Scientist: The target is RecU from Sebaldella, a Holliday junction resolvase, which cuts branched DNA during recombination.

Its sequence is: MQKVVNKMNVGKRFEADIKASVPQNILFYRFKDSANFGGANAGEFSRFTPRNVCDCFMFKAPYLYLLELKTTQGKTYSLNKSAYNQLESFKKLGDFENSVKAFIINFRELEKTYLVTTHELEKFLLRTGKKSIKAIECAEIGILINQKKLRTNYRYEIEDIFNLDKEHQVLKLFKENY

Our starting three-helix minibinder is: NLNEEQIEFIAKLFLALALAAFDDDDDDEDSDEEFDEFSKELAKDVREENSRLFTEEEAKRAVELAREFYKERK

A model of the two together, with the target as the first chain:
Amino acid sequence: MQKVVNKMNVGKRFEADIKASVPQNILFYRFKDSANFGGANAGEFSRFTPRNVCDCFMFKAPYLYLLELKTTQGKTYSLNKSAYNQLESFKKLGDFENSVKAFIINFRELEKTYLVTTHELEKFLLRTGKKSIKAIECAEIGILINQKKLRTNYRYEIEDIFNLDKEHQVLKLFKENY
Amino acid sequence: NLNEEQIEFIAKLFLALALAAFDDDDDDEDSDEEFDEFSKELAKDVREENSRLFTEEEAKRAVELAREFYKERK
Repeated sequence: MQKVVNKMNVGKRFEADIKASVPQNILFYRFKDSANFGGANAGEFSRFTPRNVCDCFMFKAPYLYLLELKTTQGKTYSLNKSAYNQLESFKKLGDFENSVKAFIINFRELEKTYLVTTHELEKFLLRTGKKSIKAIECAEIGILINQKKLRTNYRYEIEDIFNLDKEHQVLKLFKENY
Repeated sequence: NLNEEQIEFIAKLFLALALAAFDDDDDDEDSDEEFDEFSKELAKDVREENSRLFTEEEAKRAVELAREFYKERK
């Protein structure tokens, strides 16, 4: 008898853990691709269907995060073509008052997770000429998101990325995100 | 529950999401109606996961504002 052992999609686990970490006073929405947008009416919005601009948004009025969620096993996140396409999609959105476009990058081996704005990430890549970023570099240019390990999954301190009074870095992100 | 300024912010987000998907070559006179239907469907999707924070009345208001913003963009 042959057993098929499916490797669970670690990206979907990370996204689920992030969603489960969002408190009820924060609007959370996971963007649907164009094939799934509209439910039974999928495909009827050919001109204005949502594209995969990013993975989700979180809104704690009046502040907005537009977020790409990434997870990697090791100590370095390597940007592939998909990551560069996401950076371009963020640029097409333009700038909004009180909004920040960011990657949340999870380093599973290290149990470390960082919020890194697209502005800081692009500046880093240009300055260094690299196509990757290490966890220690994320710590330098981004914000640590604290996490707590449960039995089989994680919870993340999402509300702290909206705490402008407690975190000077958070306030600076919103004021400087043109 | 959201105030008018916050609803306006959501309407601007709906517009930005639509325009990011918009092909420059697709500019024609029927786009007003298509945008309006997009906004209604997106508001419905967001509300389904956030019905306490984003009420049906607030969603209808956001769609109205997004329609106005889209028309003013032209």

Where is the site?

Colleague: It spans a hydrophobic strand surface, including the target's Tyr29, Phe57 and Phe59, a neighbouring helix bearing Leu93, and loops carrying Phe37, Phe48 and Arg51. All structures and outcomes here come from computed assessments of the interface, not from experiments.

Scientist: What does Ala20Gly do in the binder's first helix?

Colleague: Predicted affinity falls. Alanine rests against the target's Leu93, which glycine hardly reaches. Losing the methyl group probably costs both packing and helix stability.

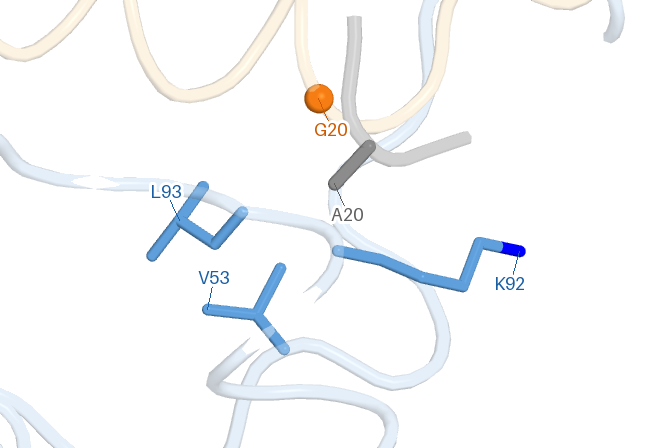
Ala20Gly near the target's Val53, Lys92 and Leu93, with the old side chain gray, the new orange and target residues blue. Each close-up shows one of several predicted models, with close polar atoms joined by dashes; the text follows the consensus of the predictions, so the two can differ.

Scientist: And Ile10Val, Glu34Asp and Glu41Tyr together?

Colleague: That mutant underperforms badly in silico. Val10 loses the target's Leu27, Asp34 loses the salt bridge to its Arg47, and Tyr41 keeps its Phe37 and Phe45 but not Gly38. Shorter reach at 10 and 34 or bulk at 41 could each be responsible.

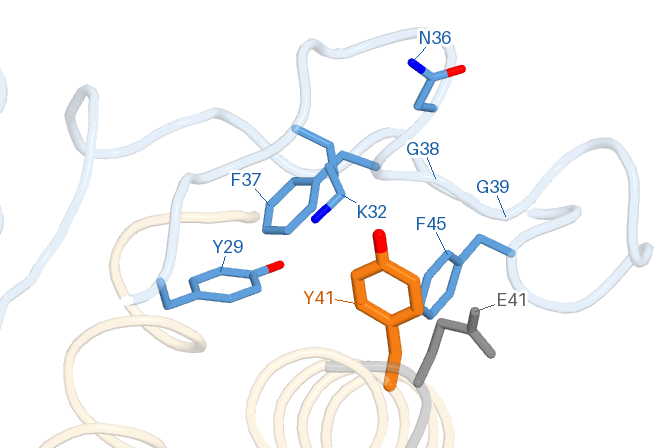
Glu41Tyr with the target's Phe37, Gly38 and Phe45.

Scientist: What about Asp45Leu in the second helix?

Colleague: It is less likely to bind, by the model. Aspartate hydrogen-bonds to the target's Tyr29 and pairs with its Lys32. Leucine touches both and adds Phe37, but that packing apparently cannot replace the polar bonds.

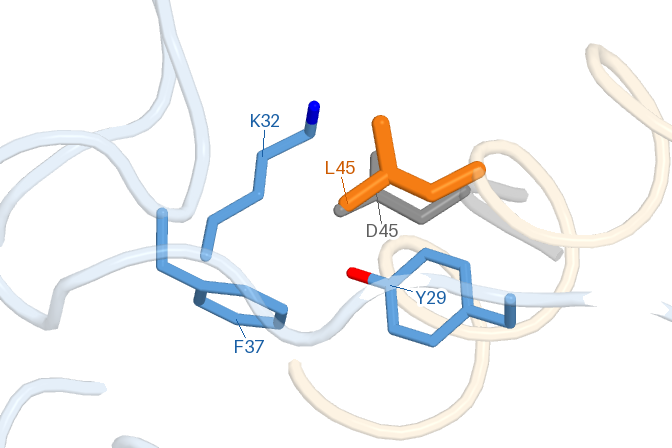
Asp45Leu with the target's Tyr29, Lys32 and Phe37.

Scientist: How does Leu17Ile with Leu42Glu fare?

Colleague: Predicted affinity drops sharply, and the model cannot place the binder reliably. Leu17 normally meets the target's Phe31, and Leu42 its Tyr29 and Phe37. A charge among those rings may be costly, though isoleucine's different branching could also matter.

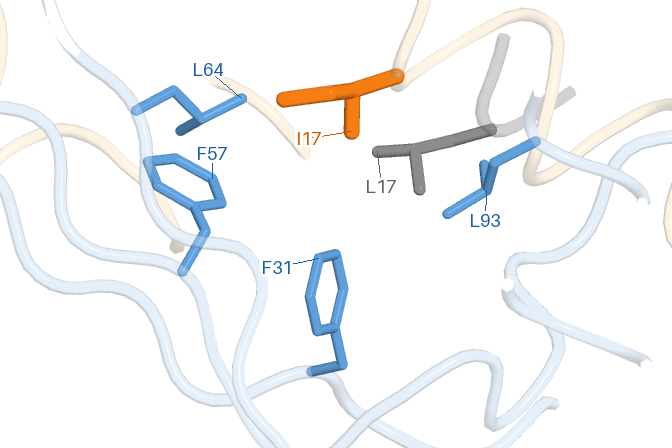
Leu17Ile, laid onto the earlier design's pose, with the target's Phe31, Phe57, Leu64 and Leu93.

Scientist: Suppose we shorten two acids, with Glu37Asp and Glu49Asp?

Colleague: Predicted affinity is about unchanged. Asp37 only grazes the target's Phe45, where glutamate packs, while Asp49 preserves the salt bridge to its Lys19. We still have the starting design as the baseline.

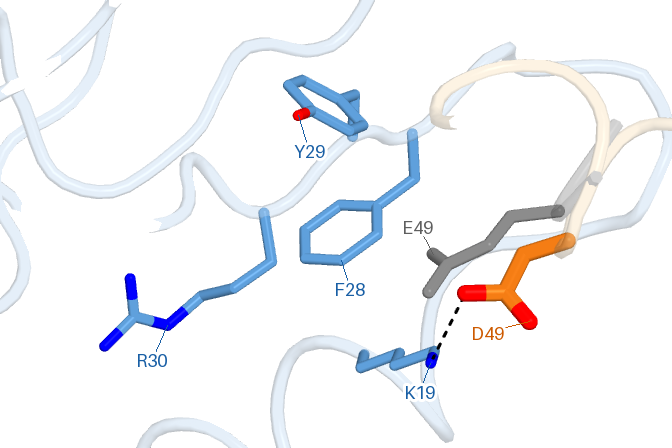
Glu49Asp with the target's Lys19, Phe28 and Tyr29.

Scientist: And Gln6Glu with Ala20Tyr, both in the first helix?

Colleague: Predicted affinity rises, and this mutant becomes the baseline. Glu6 adds the target's Phe59 to its Ala61 contact. Where alanine meets only Leu93, Tyr20 also lies against the target's Arg51, Asn52, Val53, Ser89 and Lys92, hydrogen-bonding to Ser89 and, through backbone, to Arg51. Filling that space plausibly helps, but neither change is tested alone.

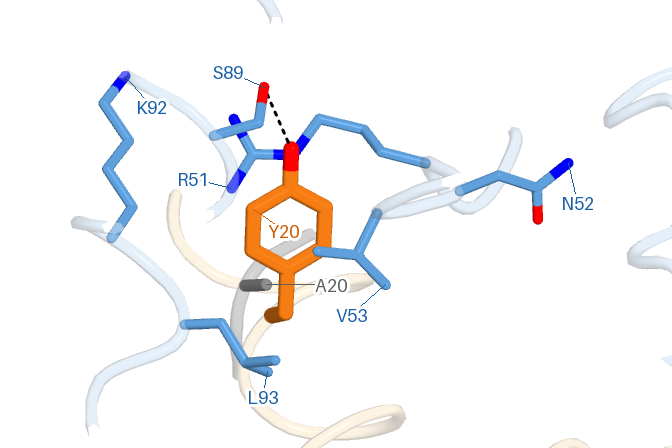
Ala20Tyr with the target's Arg51, Asn52, Val53, Ser89, Lys92 and Leu93.

Scientist: From there, what do Glu34Val, Phe38Leu and Asn50Met do?

Colleague: The mutant is far inferior by the score, with no dependable binding arrangement. In the baseline, Glu34 just brushes the target's Phe48, Phe38 packs against its Phe37 and Pro50, and Asn50 hydrogen-bonds to its Phe28 backbone. Losing the ring or that hydrogen bond may matter, but the changes cannot be separated.

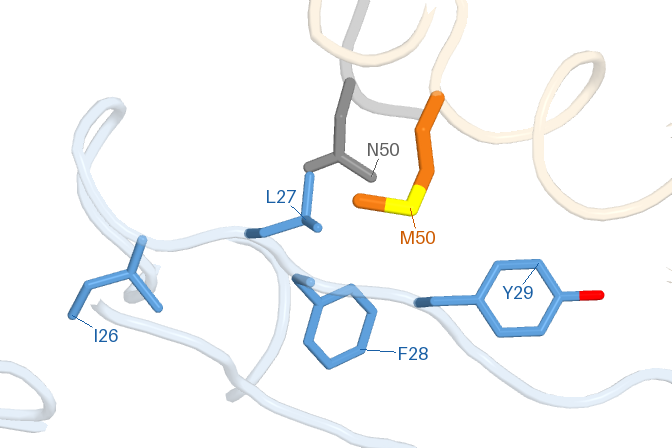
Asn50Met with the target's Leu27, Phe28 and Tyr29.

Scientist: What happens with Asp23Glu and Leu42Gln?

Colleague: Predicted affinity decreases steeply, and the binder shifts position. The acid in its loop switches from the target's Arg51 to Lys92, while Gln42 hydrogen-bonds to the target's Tyr29 instead of packing against it. Together with the Leu42Glu mutant, this suggests that 42 prefers a hydrophobic side chain, though both include another change.

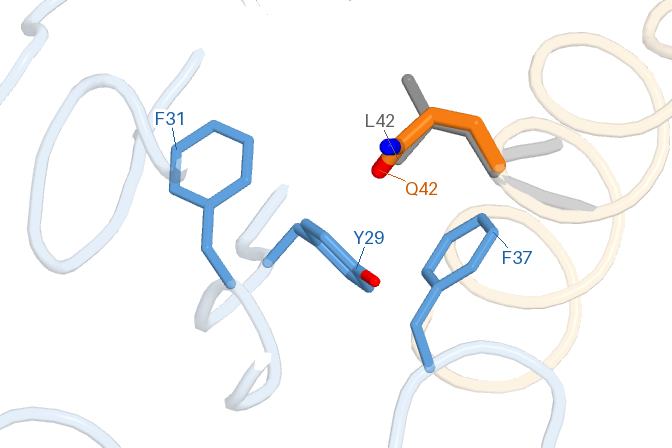
Leu42Gln with the target's Tyr29, Phe31 and Phe37.

Scientist: How about Glu41Thr alone?

Colleague: It outperforms the baseline in silico and replaces it. Threonine keeps the target's Phe37 and gives up Gly38, while the binder's Asp30 gains a salt bridge to the target's Arg47. A compact, uncharged residue may suit this loop better than glutamate or bulky tyrosine.

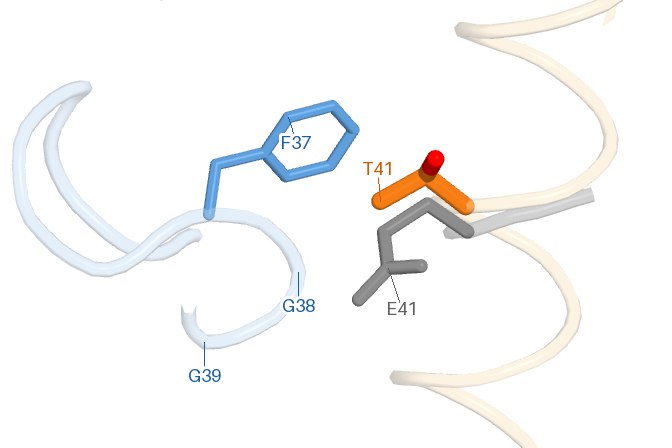
Glu41Thr with the target's Phe37, Gly38 and Gly39.

Scientist: And Asp24Ser with Lys71Glu?

Colleague: They are level with the baseline by the score. Neither position, in the binder's loop or its third helix, touches the target consistently before or after. The bridge from binder Asp30 to target Arg47 disappears at no evident cost.

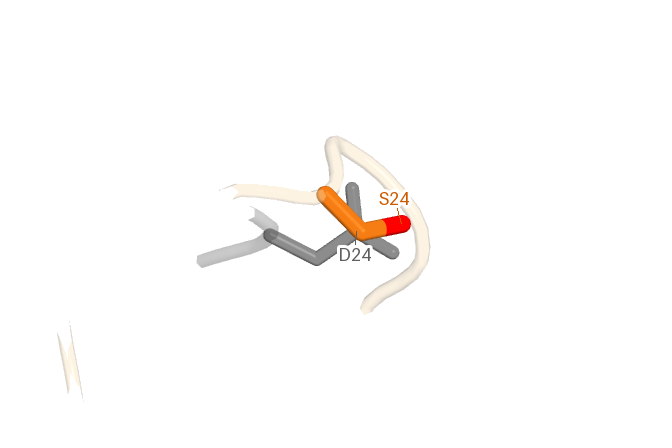
Asp24Ser, with no target residue close enough to draw.

Scientist: What if Asp24Ser comes with Phe9Ile and Asp30Thr?

Colleague: This mutant is more likely to bind, by the model, so all three carry forward. Ile9 retains the target's Phe59, Leu64 and Asn98, trading Phe96 and Glu97 for Pro62. Ser24 still has no lasting contact, and Thr30 loses the target's Arg47. Elsewhere, binder Ala16 reaches target Leu93, and binder Asp23 forms a backbone hydrogen bond with target Arg51. The helix may seat better, but no single change can take the credit.

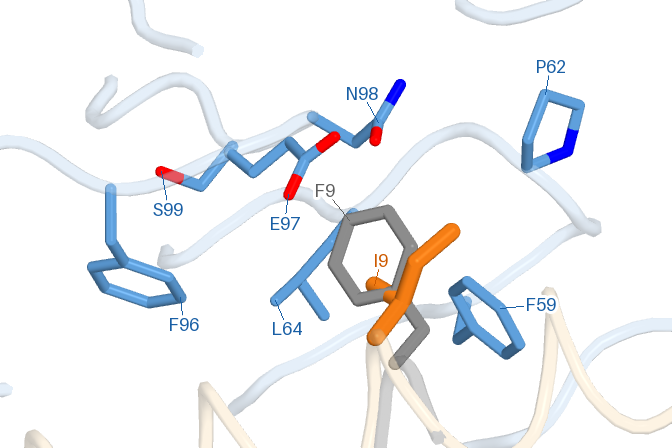
Phe9Ile with the target's Phe59, Pro62, Leu64, Phe96, Glu97 and Asn98.

Scientist: Does Asp28Glu in the loop matter?

Colleague: Predicted affinity holds steady. Neither acid stays in contact with the target, and a new salt bridge between binder Asp23 and target Arg51 brings no clear benefit.

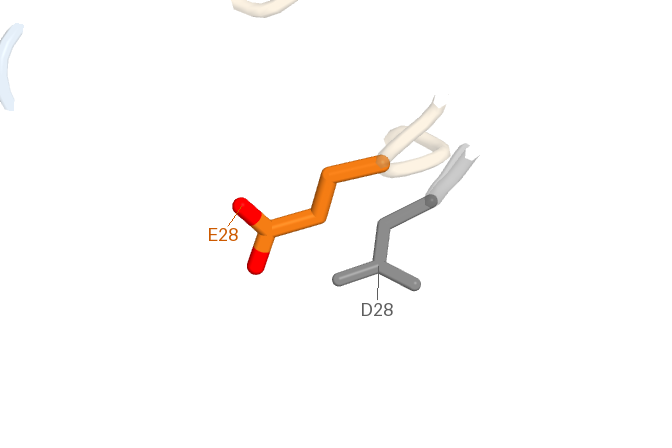
Asp28Glu, with no target residue near enough to show.

Scientist: What about Asp23Val, Phe38Met and Glu49Ile?

Colleague: That combination underperforms in silico. Val23 loses the hydrogen bond with the target's Arg51, and Met38 leaves its Phe37 and Pro50 for Phe48. Ile49 exchanges salt bridges to the target's Lys19 and Lys32 for packing against Phe28 and Tyr29. Any of these losses could contribute.

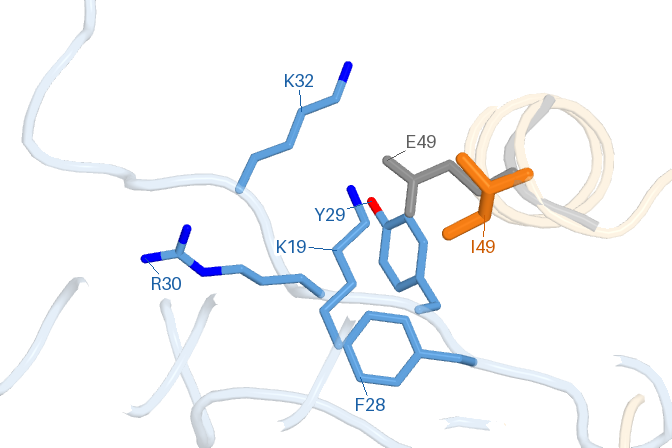
Glu49Ile with the target's Lys19, Phe28, Tyr29 and Lys32.

Scientist: And Glu34Tyr in the second helix?

Colleague: It is about as likely to bind as the baseline, by the model. Tyrosine keeps the target's Phe48 and adds Arg47, but binder Glu33 loses that same Phe48, and binder Asp23 loses its backbone hydrogen bond. The gain and losses may cancel.

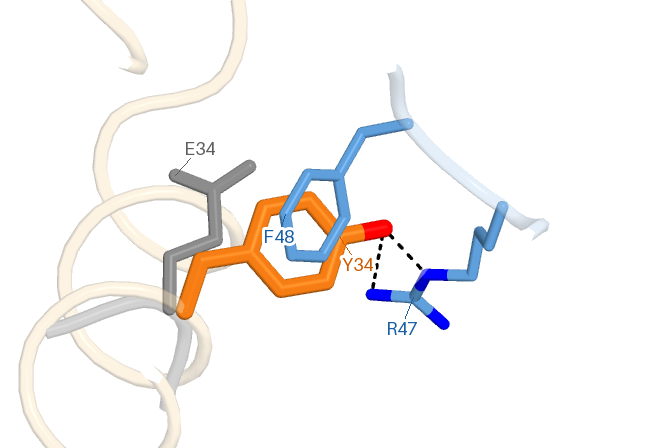
Glu34Tyr with the target's Arg47 and Phe48.

Scientist: How do Leu17Met, Glu37Leu and Glu49Asp compare?

Colleague: They roughly tie with the baseline in silico. Met17 adds the target's Val53 to Phe31, and Leu37 meets its Phe45 and Phe48 as glutamate does. Asp49 loses both lysine salt bridges, so these may be dispensable, unless the other changes compensate.

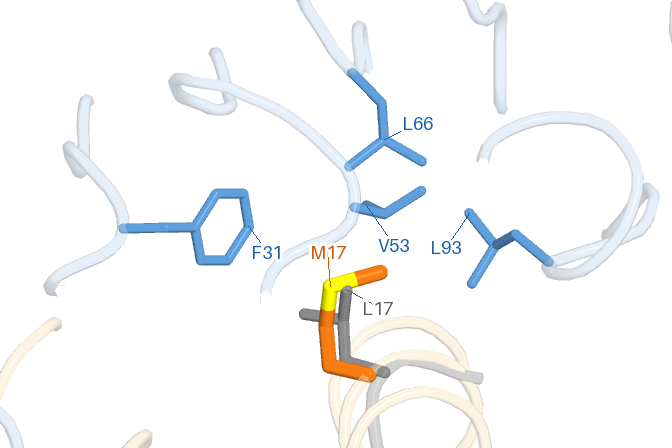
Leu17Met with the target's Phe31, Val53, Leu66 and Leu93.

Scientist: What does removing a hydroxyl with Tyr20Phe do?

Colleague: Predicted affinity stays about the same. The hydrogen bond to the target's Ser89 goes, while the ring's packing and the backbone bond to its Arg51 remain. The ring therefore seems to matter more than the hydroxyl.

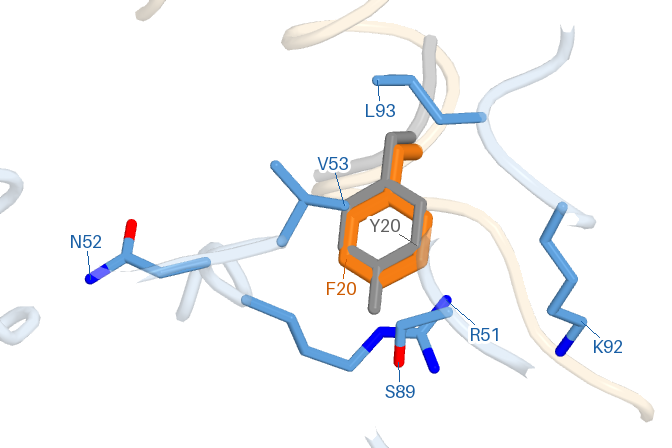
Tyr20Phe with the target's Arg51, Val53, Ser89, Lys92 and Leu93.

Scientist: And Asp28Glu combined with Glu34Tyr?

Colleague: The pair is comparable to the baseline by the score, as each is alone. Glu28 stays clear of the target, and Tyr34 meets its Phe48 as glutamate does. Binder Asp23 swaps its backbone hydrogen bond for salt bridges to the target's Arg51 and Lys92, without evident gain.

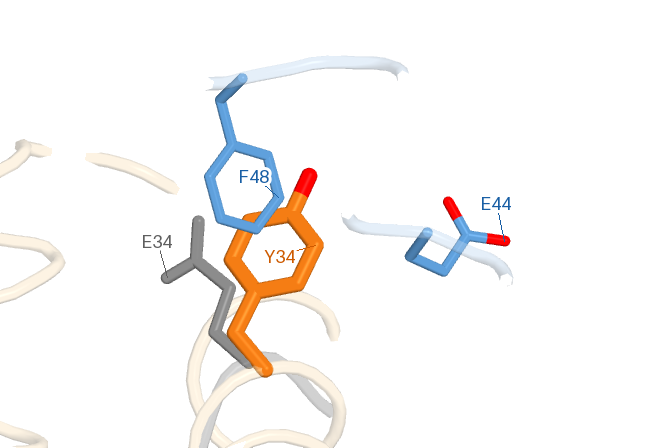
Glu34Tyr with the target's Glu44 and Phe48.

Scientist: Which design is best overall?

Colleague: The one carrying Gln6Glu, Phe9Ile, Ala20Tyr, Asp24Ser, Asp30Thr and Glu41Thr. Its predicted affinity is far above the start's, and its interface is modelled with confidence.

Its sequence is: NLNEEEIEIIAKLFLALALYAFDSDDDDETSDEEFDEFSKTLAKDVREENSRLFTEEEAKRAVELAREFYKERK

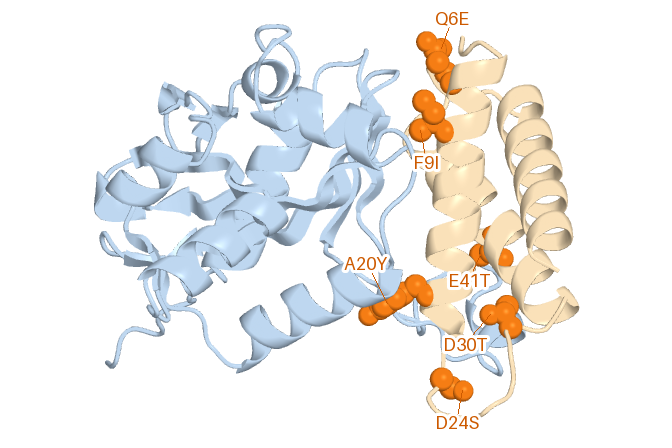
The whole final complex, with the target pale blue, the binder pale orange and side chains that differ from the start as orange spheres.

Scientist: So what does this target want from a binder?

Colleague: The predictions favor a hydrophobic face on the first helix, with binder Ile9, Ile10, Leu13 and Leu17 covering the target's Phe31, Phe57, Phe59 and Leu64. At 20 they favor an aromatic ring, tyrosine or phenylalanine, between the target's Arg51 and Leu93.

On the second helix, they favor compact threonine at 41 and an aspartate at 45 that bonds to the target's Tyr29 and Lys32. Binder Phe38 and Leu42 against the target's Phe37, and binder Asn50 at the target's Phe28 backbone, also look worth keeping, though that evidence comes from combined changes.

Binder positions 24, 28, 34, 37 and 71 tolerate some substitutions, and extra salt bridges from the loop do not reliably help. The predictions argue against glycine at 20, leucine at 45 and, more tentatively, polar or charged residues at 42.